Designing a minibinder for a pyridoxamine 5'-phosphate oxidase family protein

This site mixes positive charges, small hydroxyl groups and aromatic rings, much of it on loops. Charged side chains give up favorable contact with water when buried, so a binder has to balance pairing charges against covering nonpolar surface. The target is a pyridoxamine 5'-phosphate oxidase family protein from a Candidatus Kaiserbacteria bacterium, and the binder is a 70-residue helical protein. All structures and binding outcomes here are model predictions, and experiments might disagree.

Target sequence: MQNDELRTKVIAFLNAHRKAVFAILDVEGQPTTSLMLYAIDDDMTVYFGTRRSFSKYQHIIDHPVVSLSVIEEVLDPLKVVDIRGDVTEVPHDELDTVHTFFKTKNNSKYYVEGAEDFTMFKLVPHFVRWLDAESGDLQIIDLNIDAT

Starting binder, the first lead: SSEIIEELLLYVAEFDPEDLKNKEHRKEIIEVVALAYEEMESIREKVDPKEFRKFLRVVAQILKLLAENS

Every substitution is made in the binder, and each design is built from and compared with the current lead.

1. Would E to D at position 7 (helix 1), D to Y at 19 (helix 2) and E to D at 28 (helix 3) hurt the binder's grip? Prediction: yes, binding weakens greatly. In the lead, binder E7 and E28 form salt bridges with target R18 and R51, while D19 hydrogen-bonds to the target's S55 backbone. The variant cannot be placed reliably, so its contacts offer no explanation.

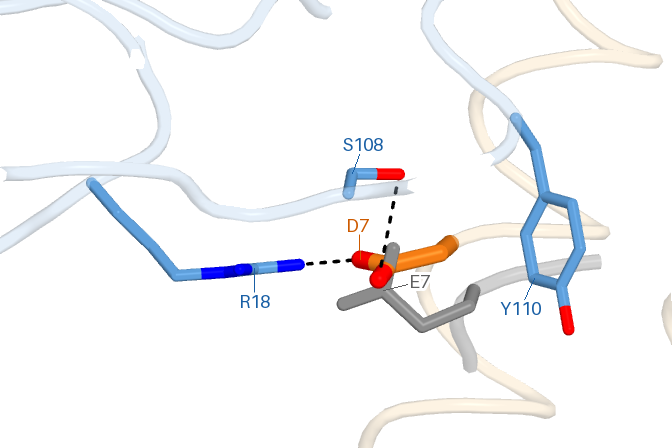
E to D at position 7 near target R18, S108 and Y110, with the old side chain gray, the new one orange and target residues blue. Only one of the repeated predictions is pictured each time, with dashes for its possible hydrogen bonds; the text follows the consensus of the predictions, so the two can differ.

2. Is binding lost with L to N at position 8 and E to L at 14 (helix 1), plus E to A at 18 (helix 2)? Prediction: yes, it declines sharply. Binder L8 and E18 only graze the target, whereas E14 lies against target M36 and hydrogen-bonds to Y111. Leucine cannot make that bond, but with no trustworthy complex the cause stays open.

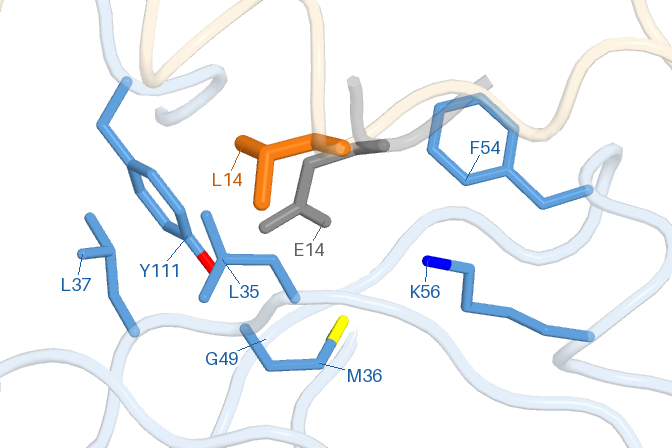
E to L at position 14, with target M36, K56 and Y111.

3. Will E to L at position 39 (helix 3) let the binder engage more strongly? Prediction: no, less strongly. Glutamate forms a salt bridge with target K109 and a hydrogen bond with Y110. Leucine merely rests against Y110, suggesting that nonpolar contact cannot replace those polar links.

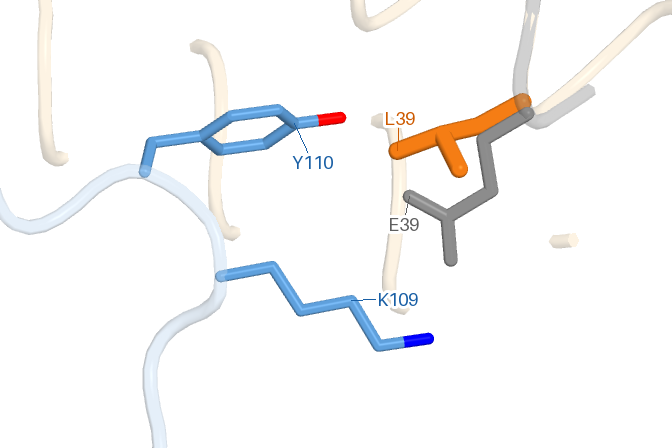
E to L at position 39, with target K109 and Y110.

4. Any binding benefit from E to A at position 14? Prediction: no benefit, no harm. Alanine gives up the contact with target M36 and the hydrogen bond to Y111, but still touches Y111 and keeps the backbone bond to K56. Perhaps glutamate's contacts only just repay the cost of burying its charge.

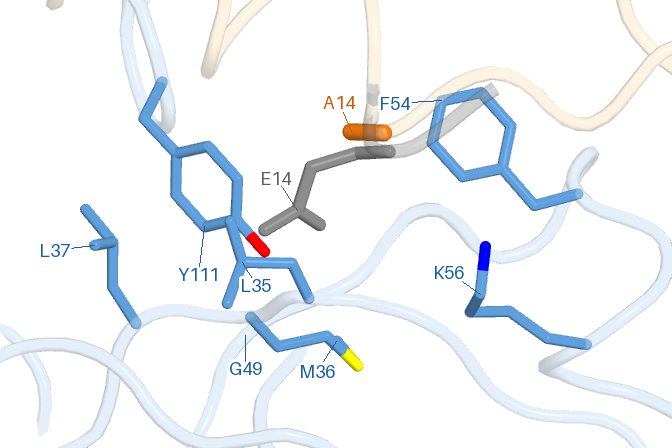
E to A at position 14, with target M36, K56 and Y111.

5. Would R to Q at position 53, E to K at 68 and N to M at 69, all in helix 4, hurt the binder's grip? Prediction: no, binding should hold steady, and the lead stays. None of these positions touches the target consistently, before or after, which probably explains the tolerance.

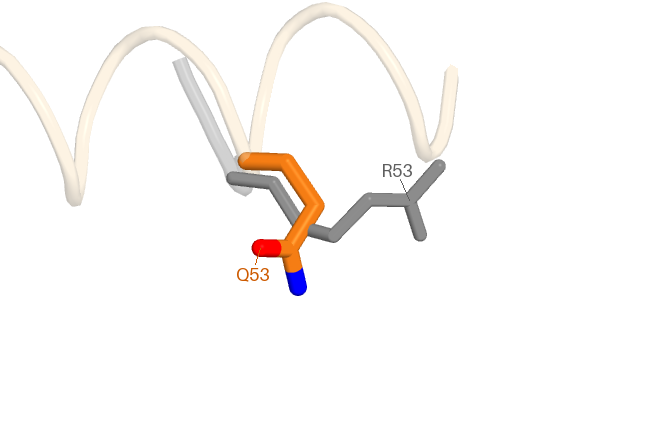
R to Q at position 53, with no target residue close enough to draw.

6. Is binding lost with E to Q at position 14? Prediction: no, it is gained, and this design becomes the current lead. Glutamine keeps the backbone bond to target K56 and the packing with Y111. It trades the M36 contact and Y111 hydrogen bond for contact with F54. A neutral amide plausibly suits these aromatic surroundings, offering glutamate's reach without its charge.

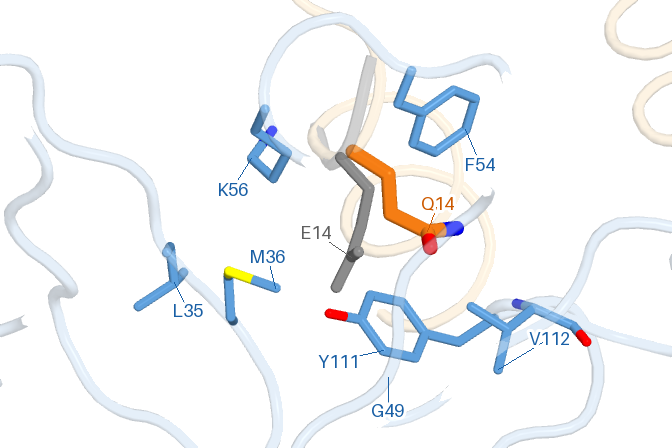
E to Q at position 14, with target F54, K56 and Y111.

7. Will L to V at position 10 and Y to W at 11 (helix 1), with D to E at 19, strengthen engagement? Prediction: no, they weaken it. Position 10 shifts from target K19 and L35 to L37 and Y111. Tryptophan adds Y111 contact and a bond to the Y110 backbone, while E19 keeps aspartate's partners. Elsewhere, binder E7 and H25 lose hydrogen bonds to target S108 and S53, which may outweigh the gains.

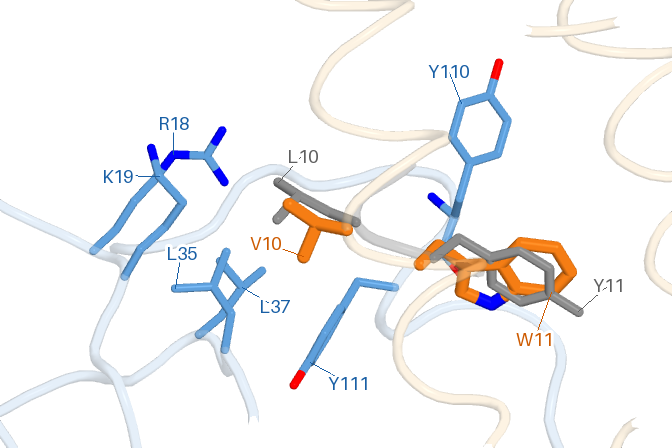
L to V at position 10 and Y to W at 11, with target L37, Y110 and Y111.

8. Any benefit from E to R at position 6 (helix 1), with E to I at 28 and V to A at 32 (helix 3)? Prediction: none, they are a large liability. The salt bridges from position 6 to target K19 and from 28 to R51 vanish, although isoleucine still touches R51. Alanine scarcely reaches target Y110, which valine covered. Any of these losses could contribute.

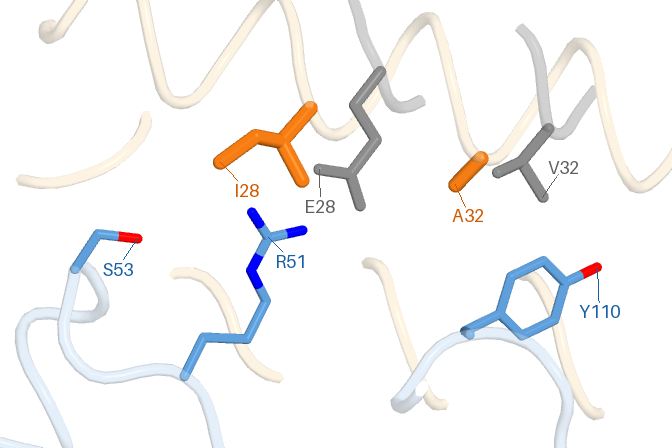
E to I at position 28 and V to A at 32, with target R51, S53 and Y110.

9. Would L to A at position 8, with L to N at 35 and A to G at 36 (helix 3), hurt the binder's grip? Prediction: yes, binding weakens. All three original side chains touch target Y110, position 35 only lightly, and their replacements retreat from it. Thinner packing around that ring is a likely cause, and glycine may also loosen the helix.

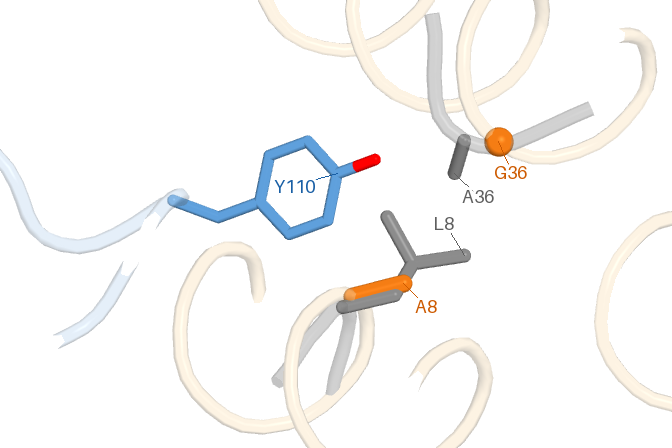
L to A at position 8 and A to G at 36, with target Y110.

10. Is binding lost with I to Q at position 4 (helix 1), L to Y at 10 and E to R at 39? Prediction: yes, it declines. Position 4 loses a faint touch on target Y110, and tyrosine moves from target K19 and L35 to M36 and L37. Arginine forfeits the links to K109 and Y110, while binder E7 lets go of target R18 and S108. The lost charge pairs may matter most.

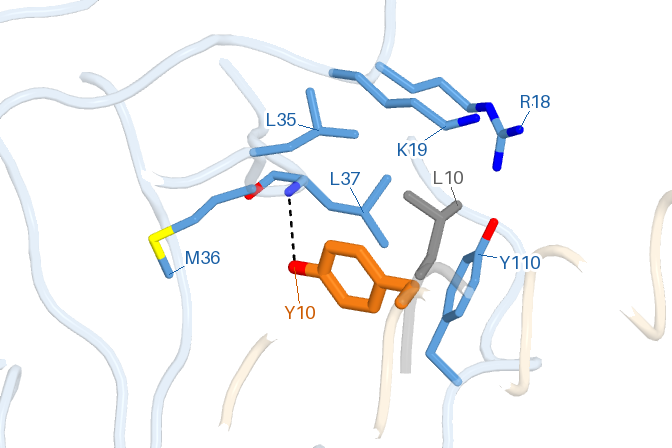
L to Y at position 10, with target K19, L35, M36 and L37.

11. Will E to D at position 39 let the binder engage more strongly? Prediction: no, about as strongly, so E39 stays. Aspartate preserves the salt bridge to target K109 and the hydrogen bond to Y110. Set beside the leucine result, this suggests that the acidic group matters more than its reach.

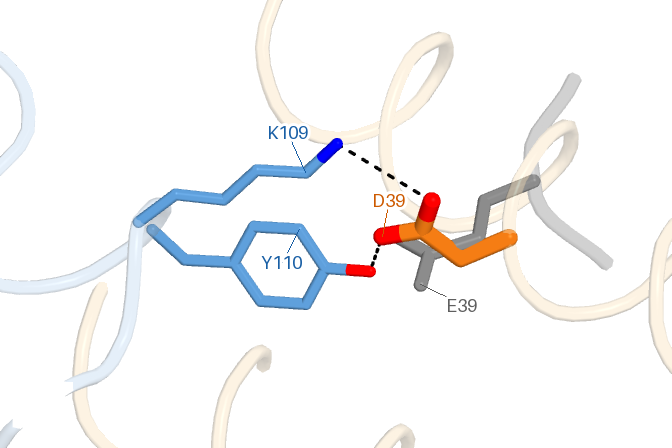
E to D at position 39, with target K109 and Y110.

12. Any benefit from E to D at position 7, L to I at 10 and E to D at 28? Prediction: yes, binding improves, and all three join Q14 in the current lead. Binder D7 retains target R18, S108 and Y110 and adds a hydrogen bond to the K109 backbone, while D28 still pairs with R51. Isoleucine leaves target K19 and L35 for the nonpolar surfaces of L37 and Y111, and binder Y11 now reaches Y111 too. The shorter acids may allow a closer fit, though credit belongs to the set. Both also appear in design 1, casting suspicion on its tyrosine at 19, although the background differs.

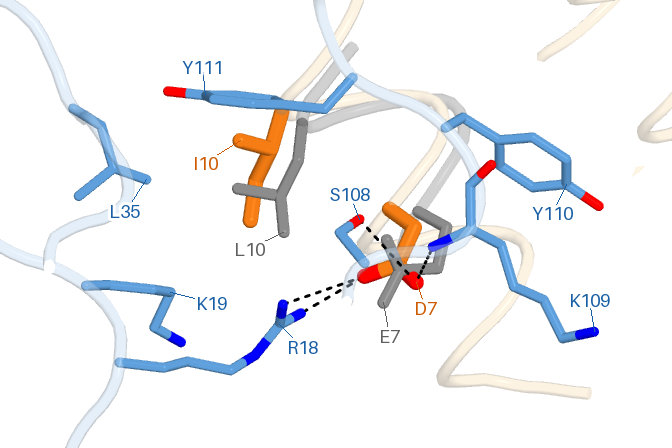
E to D at position 7 and L to I at 10, with target R18, S108, K109 and Y111.

13. Would Y to A at position 11, E to D at 39 and N to M at 69 hurt the binder's grip? Prediction: yes, severely. Alanine touches target Y110 but loses Y111, and binder D7 loses its bond to the K109 backbone. D39 keeps glutamate's contacts, and position 69 stays off the interface. Both of those substitutions appear in earlier neutral designs, making the missing ring the likeliest cause.

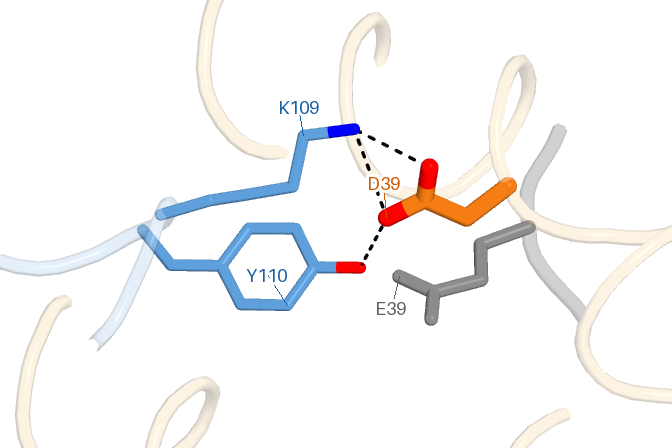
E to D at position 39, with target K109 and Y110.

14. Is binding lost with E to A at position 6? Prediction: yes, it declines. Glutamate bridges target R18 and K19, while alanine holds neither, and neighboring binder D7 loses its bond to the K109 backbone. This acid appears to help anchor helix 1.

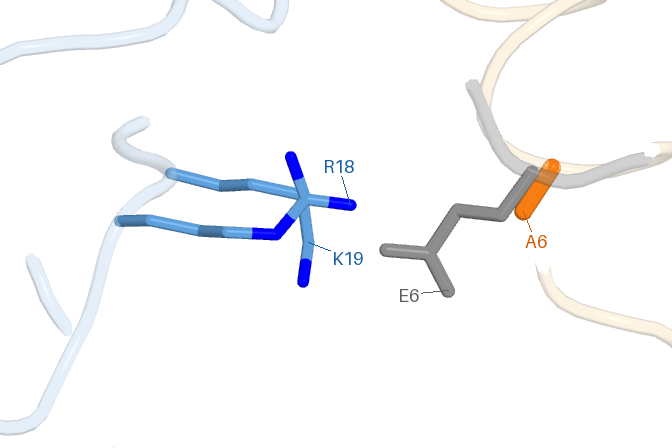
E to A at position 6, with target R18 and K19.

15. Will D to E at position 16 (the loop after helix 1), with H to E at 25 and L to M at 35 (helix 3), strengthen engagement? Prediction: no, they weaken it greatly. The longer acid at 16 loses the hydrogen bond to target S55 and the salt bridge to K56. E25 keeps histidine's bond to S53 and gains a salt bridge to R51, and methionine sits more firmly on Y110. These gains apparently fail to compensate, perhaps because the loop needs aspartate's geometry.

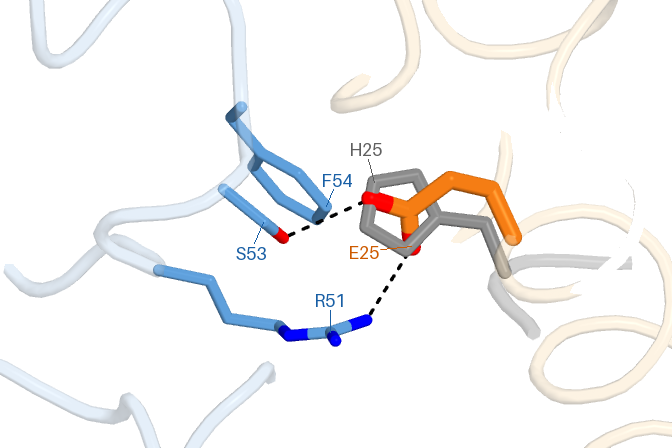
H to E at position 25, with target R51, S53 and F54.

16. Any benefit from Y to S at position 11? Prediction: none, it is a liability. Serine still touches target Y110 and hydrogen-bonds to its backbone, but cannot reach Y111, and binder D7 again loses the K109 backbone. A small hydroxyl side chain seems a poor replacement for a ring spanning the target's tyrosines.

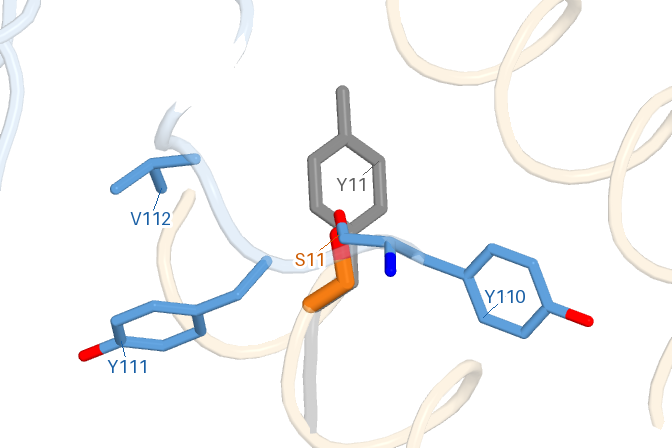
Y to S at position 11, with target Y110, Y111 and V112.

17. Would Y to E at position 11, V to T at 32 and E to R at 39 hurt the binder's grip? Prediction: yes, badly. No dependable complex emerges, so only the chemistry offers clues. Polar groups replace side chains that cover target Y110, and a positive charge replaces the partner of target K109.

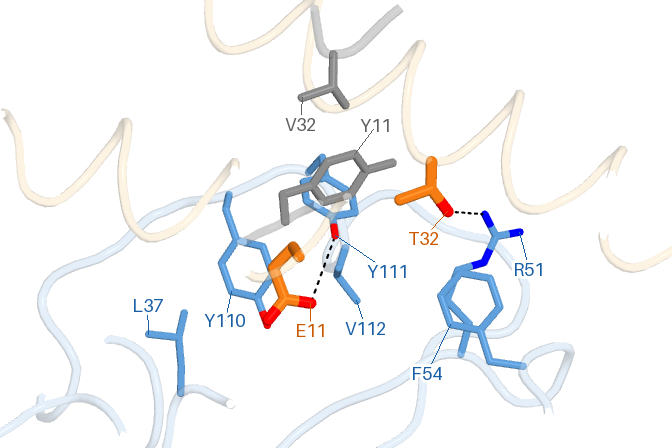
Y to E at position 11 and V to T at 32, with target Y110 and Y111.

18. Is binding lost with L to I at position 8, Q to N at 14 and H to L at 25? Prediction: yes, it falls steeply. Position 8 remains marginal. Asparagine keeps the bonds to target K56 and the L35 backbone, but loses Y111 and V112, which glutamine reaches in the current lead. Leucine retains target F54 but loses S53. Shorter reach and lost hydrogen bonds may both contribute.

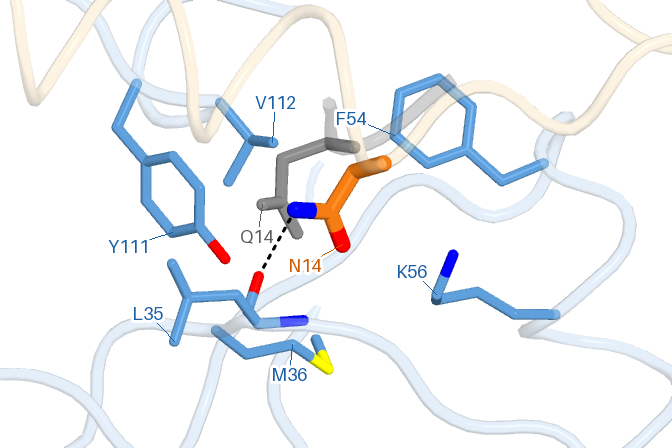
Q to N at position 14, with target L35, K56, Y111 and V112.

19. Will Y to F at position 11, D to K at 19 and V to I at 32 strengthen engagement? Prediction: no, they weaken it greatly. Phenylalanine keeps target Y111 but leaves Y110, which isoleucine still covers. Lysine abandons target F54 and the S55 backbone, and binder Q14 loses its bonds to K56 and Y111. Reversing a charge near the target's K56 is a plausible cause, though it is not tested alone.

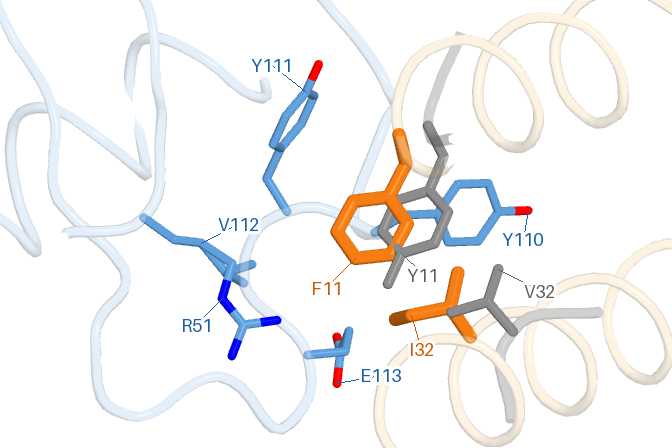
Y to F at position 11 and V to I at 32, with target R51, Y110 and Y111.

Design 12 is the best overall, carrying E to D at positions 7 and 28, L to I at 10 and E to Q at 14. It has a confidently modelled interface and is predicted to bind far better than the start.

Final binder: SSEIIEDLLIYVAQFDPEDLKNKEHRKDIIEVVALAYEEMESIREKVDPKEFRKFLRVVAQILKLLAENS

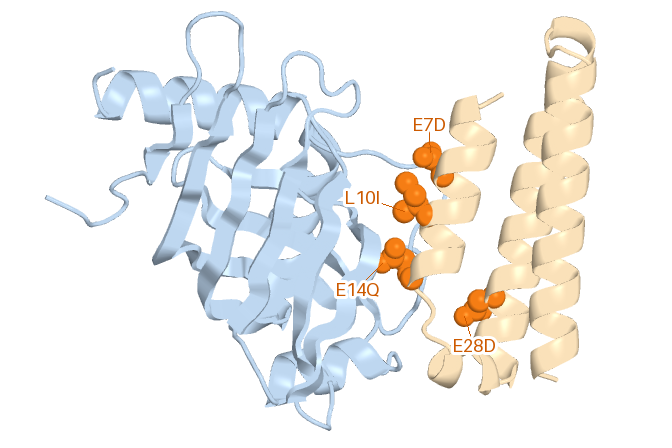
The final complex, with the target pale blue, the binder pale orange and side chains that differ from the start as orange spheres.

The predictions favor acids facing this target's positive charges: glutamate at binder position 6 for R18 and K19, and either glutamate or aspartate at 39 for K109. The best design also uses aspartates at 7, 16 and 28 for R18, K56 and R51. Around target Y110 and Y111, the predictions favor tyrosine at binder position 11 and neutral glutamine at 14, supported by nonpolar I10, V32 and A36. Binder F15, D19 and H25 cover the target's S53 to S55 loop, though their individual worth is untested.

The clearest changes to avoid are removing the acid at 6 or 39 and shrinking the ring at 11. Evidence from combined substitutions also argues against positive charges at 6, 19 or 39, a longer acid at 16, and thinner packing around target Y110.